# Designing a nanobody against RusA

RusA is a crossover junction endodeoxyribonuclease, an enzyme that cuts four-way DNA junctions.

Target sequence: MELKFTVHGEPKGKGRPRFNTKTGHAITPKDTVIYENLVRMEYLNQCGETKFPDDAMLDMRIKAYYTIPPSRPKKKKELMRAGIIRPTKKPDMDNCIKIIADALNKIAYHDDTQIVDCQVRKFYSDDPRVEVRILDIKSPVNK

Starting nanobody: QVQLVESGGGLVQPGRSLRLSCAASGYDTSDDVVAWYRQAPGKQRELVASIVGTEYTNYADSVKGRFTISRDNGKNTVYLQMNSLKPEDTAVYYCNVLFKDYWGQGTQVTVSS

Co-folded model of the target and the binder:
Amino acid sequence: MELKFTVHGEPKGKGRPRFNTKTGHAITPKDTVIYENLVRMEYLNQCGETKFPDDAMLDMRIKAYYTIPPSRPKKKKELMRAGIIRPTKKPDMDNCIKIIADALNKIAYHDDTQIVDCQVRKFYSDDPRVEVRILDIKSPVNK
Amino acid sequence: QVQLVESGGGLVQPGRSLRLSCAASGYDTSDDVVAWYRQAPGKQRELVASIVGTEYTNYADSVKGRFTISRDNGKNTVYLQMNSLKPEDTAVYYCNVLFKDYWGQGTQVTVSS
Repeated sequence: MELKFTVHGEPKGKGRPRFNTKTGHAITPKDTVIYENLVRMEYLNQCGETKFPDDAMLDMRIKAYYTIPPSRPKKKKELMRAGIIRPTKKPDMDNCIKIIADALNKIAYHDDTQIVDCQVRKFYSDDPRVEVRILDIKSPVNK
Repeated sequence: QVQLVESGGGLVQPGRSLRLSCAASGYDTSDDVVAWYRQAPGKQRELVASIVGTEYTNYADSVKGRFTISRDNGKNTVYLQMNSLKPEDTAVYYCNVLFKDYWGQGTQVTVSS
């Protein structure tokens, strides 16, 4: 089984929780909460309520498309569109993985511990977005 | 206690407009996905539109270009502007905080010539 969806908008990464020293509770940054909810909304709209089995081994593949800075020379922008110049800026790839994987817990799968393979690639685009693919890996042992 | 209250439904002729409101109390919805669903008699409830933040929206294909979802976080209220209404839009409209069990009681929209 393979699922695909696109999160429209600039890629975001998982922000670090802050602690409220008076209550001892962790506080997730507001931008992280909004983006996680955007991921969930996009999944529902494009994949419905489809969920992988709780025992599935999953391969998650992410392509993050960052905004081409408008101030760049035309020739450099063309190289960015062609995928020759690629982003070396935040969010970092591990934070991109974390925010997508956390958002989909109990929605696309039971727990992101099921993700055994992961690929993230960062590109520039005129259409900033995050493309997500999730594949069920068939075990040769169960044949 | 969390309450969602829909309002703005009614009987209108085809081609007319209505604006639905979903007012929330007891829970700040500003960071959540708020969705409008509709259910016609004898049919399954279907997702019509959803919003997260103030600018991230999605629409069912049947309502794209005619309906607009928006929100005013200062009033903790989400709106559905329904233009160019068709008889097929006749349903009870519900708002919901998506992935949470917070539902309104619904508001009837009837589009009849």

The site on RusA is mainly helical, running from Lys30 to Asn45, with His8 on a nearby strand and Ile107 in a loop. Numbering is sequential along each chain and follows no antibody scheme. All structures and outcomes here are computed predictions, untested by experiment.

Each variant is compared with the reference, the best design so far. The first reference is the starting nanobody, which cannot be placed reliably on the target.

## 1. Positions 98 and 99

Isoleucine in place of Leu98 and glycine in place of Phe99, both in the binder's CDR3 loop, are predicted to weaken binding. Glycine removes an aromatic ring and loosens the backbone, but neither design has a dependable pose, so contacts cannot explain the result.

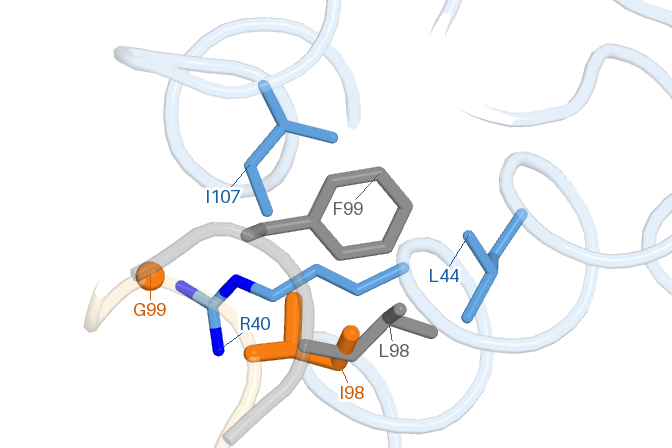
Isoleucine in place of Leu98 and glycine in place of Phe99 (old side chains gray, new orange) near target Arg40, Leu44 and Ile107 (blue), with the old binder laid onto the new pose. Each close-up shows one of several predicted models, with close polar atoms joined by dashes; a bond that most other predictions lack is treated as absent in the text.

## 2. Positions 31, 56 and 99

With methionine in place of Asp31, valine in place of Tyr56 and tyrosine in place of Phe99, predicted affinity decreases. The mutations span all three CDR loops, yet the placement stays uncertain and none can be singled out.

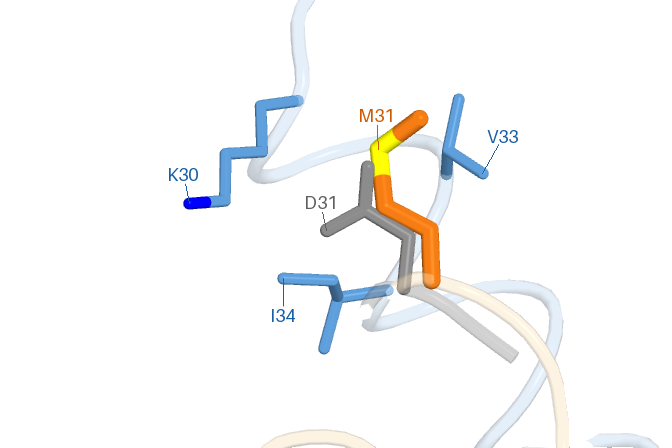
Methionine in place of Asp31, with target Lys30, Val33 and Ile34.

## 3. Position 32

Glutamine in place of Asp32 is predicted to strengthen binding greatly. The nanobody now has a defined pose, although this CDR1 glutamine only grazes target Val33 and Asn37, too little to explain the gain. A longer, uncharged side chain may help the loop settle against the helix. This variant becomes the reference.

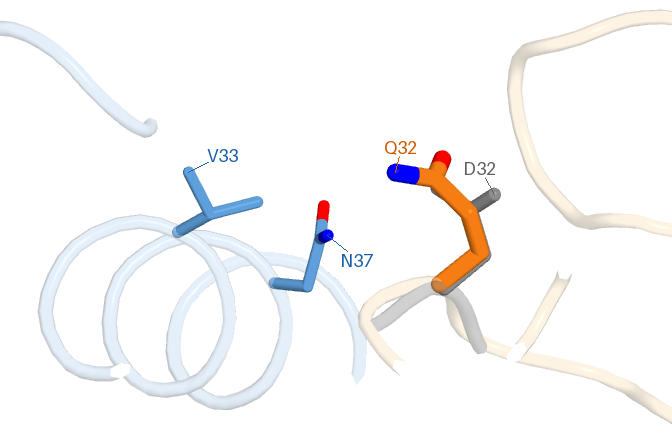
Glutamine in place of Asp32, with target Val33 and Asn37.

## 4. Positions 32 and 58

For asparagine in place of Gln32 and valine in place of Asn58, the predicted effect is negative. The shorter amide at 32 brushes only target Asn37. In CDR2, Val58 keeps the contact with target Asn45 and adds Met41.

Elsewhere, binder Ser30 loses its hydrogen bond to target Lys30, and binder Phe99 leaves target Leu44. These losses may outweigh the added packing.

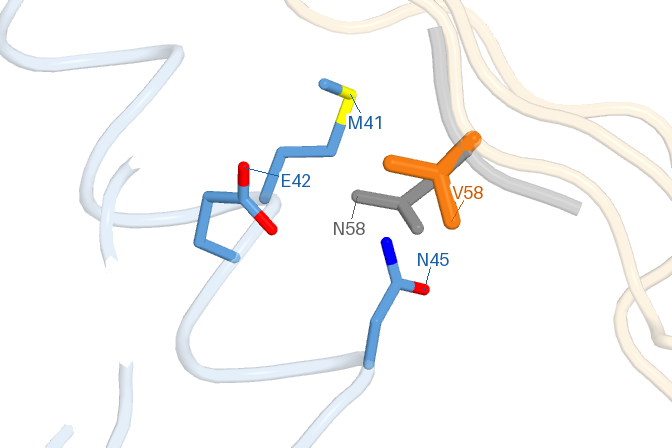
Valine in place of Asn58, with target Met41, Glu42 and Asn45.

## 5. Positions 33 and 99

With isoleucine in place of the binder's Val33 and tyrosine in place of Phe99, predicted affinity increases. Ile33 lies against target Asn37 and Met41, as valine does, and its extra carbon may fill that space better. Tyr99 retains target Arg40 and Ile107 but gives up Leu44.

The contacts offer no clear cause, and either mutation could be responsible. Both are carried forward.

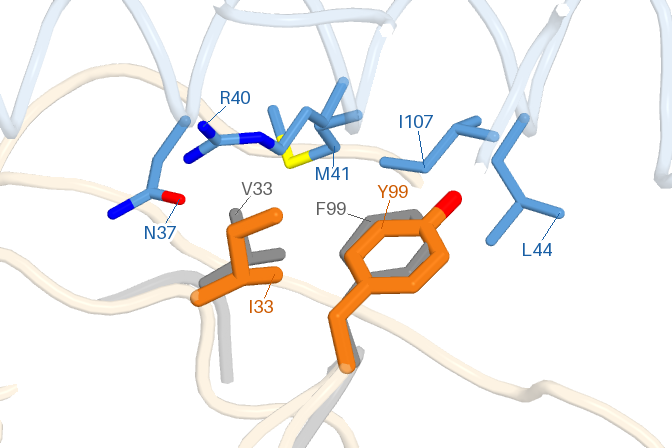
Isoleucine in place of binder Val33 and tyrosine in place of Phe99, with target Asn37, Arg40, Met41, Leu44 and Ile107.

## 6. Positions 31, 33 and 99

Tyrosine in place of Asp31, valine in place of Ile33 and phenylalanine in place of Tyr99 are together predicted to weaken binding. Tyr31 keeps the backbone hydrogen bond to target Asn37 and gains a hydrogen bond to target Lys30, but it leaves target Val33, and binder Ser30 loses its own bond to that lysine.

Binder Val33 keeps the same partners as isoleucine, and Phe99 regains target Leu44. Since these two mutations undo the previous gain, Tyr31 cannot take the blame alone.

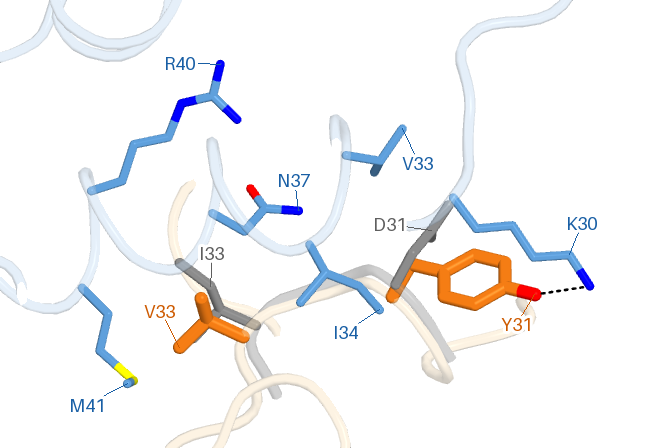
Tyrosine in place of Asp31 and valine in place of Ile33, with target Lys30, Val33, Ile34, Asn37, Arg40 and Met41.

## 7. Positions 31 and 99

With tyrosine in place of Asp31 and phenylalanine in place of Tyr99, the predicted effect is negative. Tyr31 meets the same target residues as aspartate, and Phe99 again reaches target Leu44. However, binder Ser30 loses its bond to target Lys30, and binder Ser50 parts from target Met41.

Keeping Ile33 thus fails to rescue the pair. A small acidic residue may suit the lysine's surroundings better than a bulky ring.

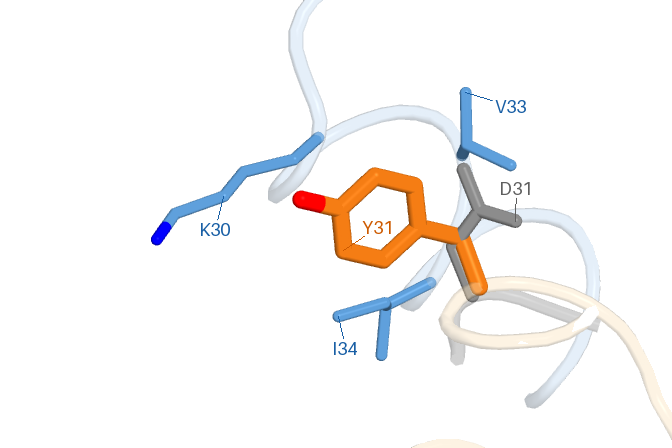
Tyrosine in place of Asp31, with target Lys30, Val33 and Ile34.

## 8. Positions 58, 98 and 101

Arginine in place of Asn58, valine in place of Leu98 and asparagine in place of Asp101 are predicted to strengthen binding. Arg58 gives up a hydrogen bond to target Asn45 but still rests against it, reaches Met41 and forms a salt bridge with Glu42. Val98 stays on target Leu44, while position 101 has no lasting contact before or after.

Binder Ile33 also gains target Arg40, framework Leu47 meets target Leu44, and binder Ser50 hydrogen-bonds to target Asn45. The charge pair and a closer overall fit are plausible causes, though no mutation is tested alone. All three enter the reference.

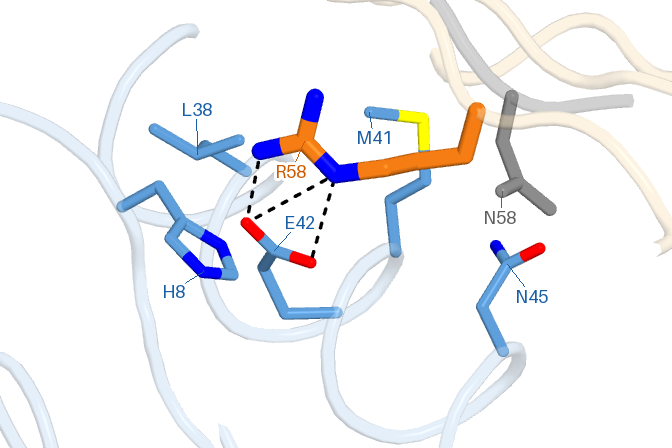
Arginine in place of Asn58, with target His8, Leu38, Met41, Glu42 and Asn45.

## 9. Position 59

Serine in place of Tyr59 leaves predicted affinity about the same. The tyrosine only skims target Asn45, and serine has no persistent partner, which suggests that this CDR2 position contributes little. The reference keeps Tyr59.

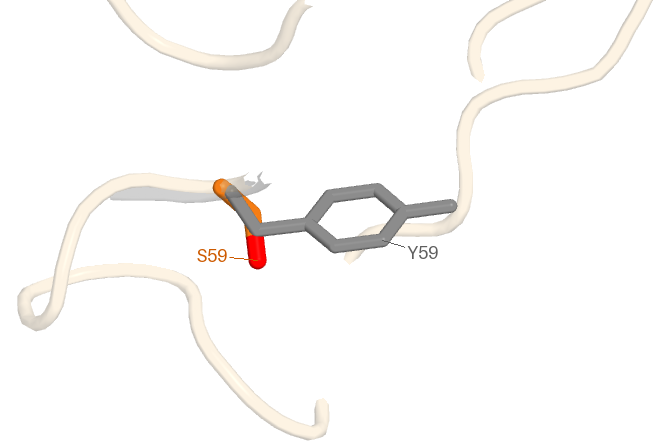
Serine in place of Tyr59, with no target residue close enough to draw.

## 10. Positions 28, 30 and 98

With leucine in place of Asp28, aspartate in place of Ser30 and tyrosine in place of Val98, predicted affinity decreases sharply. Asp30 turns the hydrogen bond with target Lys30 into a salt bridge, but that lysine loses its packing with binder Asp31 and its faint contact with position 28.

Tyr98 still meets target Leu44, though its ring may be too large where valine and leucine fit. A new salt bridge evidently does not guarantee a better design.

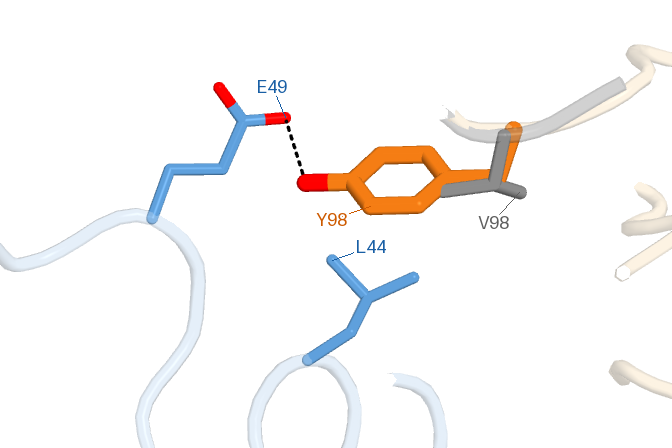
Tyrosine in place of Val98, with target Leu44 and Glu49.

## 11. Positions 52 and 56

For histidine in place of Val52 and phenylalanine in place of Tyr56, the predicted effect is strongly negative, and the pose becomes unreliable. In the reference, Val52 nestles among target Ile34, Asn37, Leu38 and Met41, while Tyr56 covers Ile34 and Leu38.

A larger, polar histidine probably fits this mostly hydrophobic patch poorly, although losing the tyrosine hydroxyl may also matter.

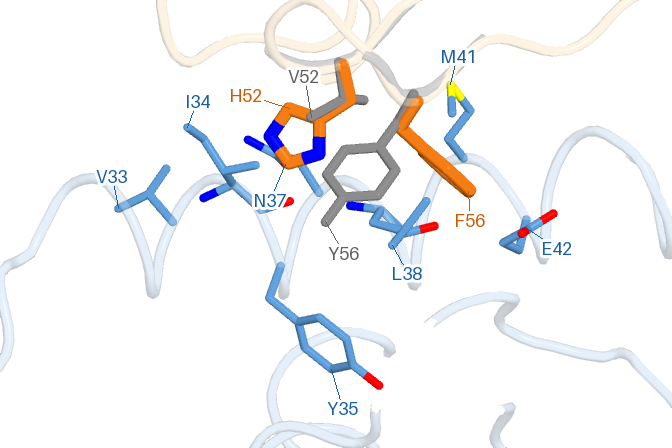
Histidine in place of Val52 and phenylalanine in place of Tyr56, laid onto the earlier design's pose near target Ile34, Asn37, Leu38 and Met41.

## 12. Position 50

Arginine in place of Ser50 has an essentially neutral predicted effect. It keeps target Met41 and adds Leu44, but lacks serine's hydrogen bond to Asn45. Binder Leu47 loses target Leu44, while binder Asp28 gains a salt bridge with target Lys30. The gains and losses appear to cancel, and Ser50 stays.

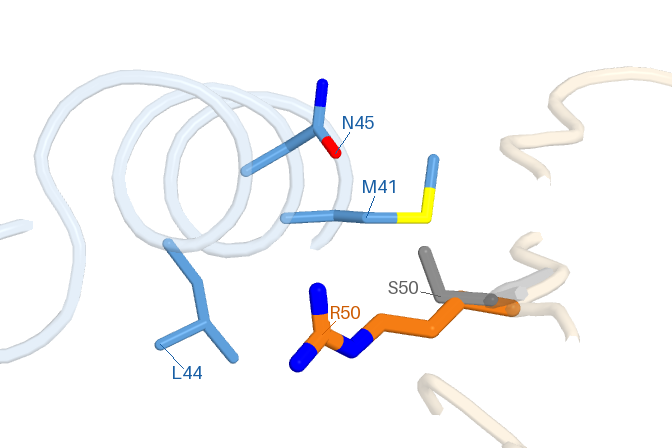
Arginine in place of Ser50, with target Met41, Leu44 and Asn45.

## 13. Positions 30, 31 and 52

Tyrosine in place of Ser30, isoleucine in place of Asp31 and serine in place of Val52 are predicted to weaken binding greatly. The nanobody can no longer be placed with confidence.

The variant replaces both small polar side chains that engage target Lys30, and puts a hydroxyl where valine meets target Ile34, Leu38 and Met41. Either disruption could explain the loss.

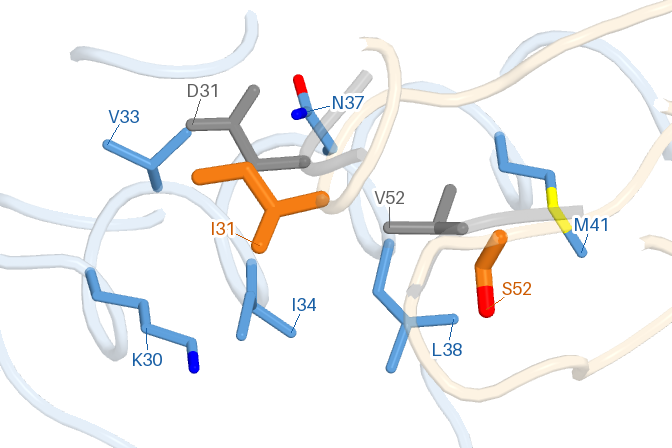
Isoleucine in place of Asp31 and serine in place of Val52, with target Lys30, Val33, Ile34, Asn37, Leu38 and Met41.

## 14. Positions 32 and 50

With leucine in place of both Gln32 and Ser50, predicted affinity decreases steeply. Leu32 keeps only a glancing contact with target Asn37. Leu50 lies against target Met41, Leu44 and Asn45 but cannot make serine's hydrogen bond.

Arginine at 50 loses that bond without a net penalty, so suspicion falls on position 32, although this variant does not separate the two.

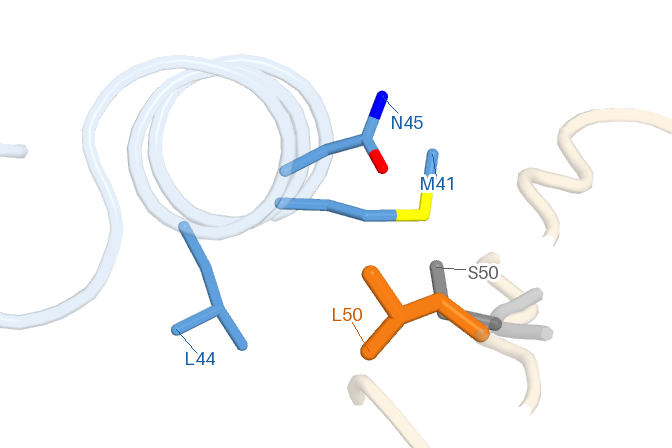
Leucine in place of Ser50, with target Met41, Leu44 and Asn45.

## 15. Positions 30, 98 and 99

Glutamate in place of Ser30, isoleucine in place of Val98 and phenylalanine in place of Tyr99 have a negative predicted effect. Glu30 makes a salt bridge with target Lys30 where serine makes a hydrogen bond. Ile98 retains target Leu44, and Phe99 retains target Arg40 and Ile107.

The cost may lie elsewhere, since binder Leu47 leaves target Leu44 and binder Ser50 loses its bond to target Asn45.

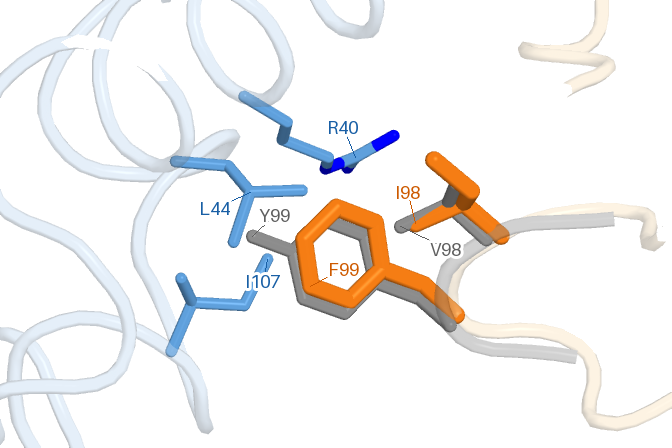
Isoleucine in place of Val98 and phenylalanine in place of Tyr99, with target Arg40, Leu44 and Ile107.

## What RusA wants from a binder

The best design is variant 8, predicted to bind far more strongly than the start. It carries the new residues Gln32, Ile33, Arg58, Val98, Tyr99 and Asn101, and its interface is modelled with confidence.

Final nanobody: QVQLVESGGGLVQPGRSLRLSCAASGYDTSDQIVAWYRQAPGKQRELVASIVGTEYTRYADSVKGRFTISRDNGKNTVYLQMNSLKPEDTAVYYCNVVYKNYWGQGTQVTVSS

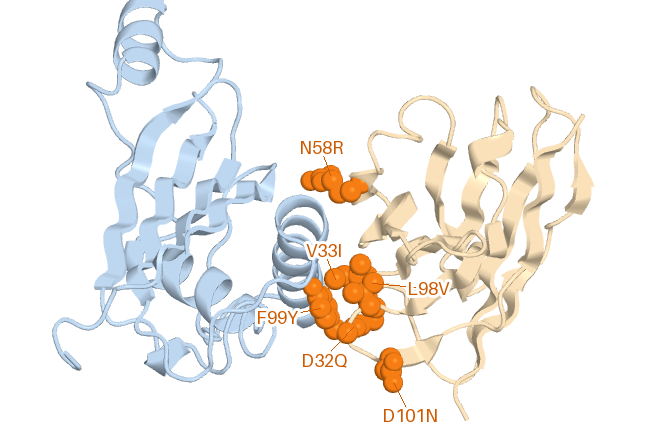
The final complex, with the target pale blue, the binder pale orange and side chains that differ from the start as orange spheres.

The predictions favor compact hydrophobic side chains at binder positions 33, 52 and 98, which together cover the target helix from Ile34 to Leu44. Aromatic rings flank them, with Tyr56 on target Ile34 and Leu38, and Tyr99 on target Arg40 and Ile107.

They also favor polar residues at both ends of the site: binder Ser30 and Asp31 beside target Lys30, binder Ser50 facing target Asn45, and a long, positive Arg58 reaching target Glu42. Glutamine at binder position 32 gives the only gain traced to a single mutation, despite its slight contact. Serine at 59 and arginine at 50 are tolerated.

The predictions disfavor replacing Gln32, putting polar residues at 52, adding bulky rings at 31 or 98, and returning to phenylalanine at 99. Variants with an acid at 30 also fare worse despite their salt bridge. These cautions all come from combined mutations, so each remains an inference.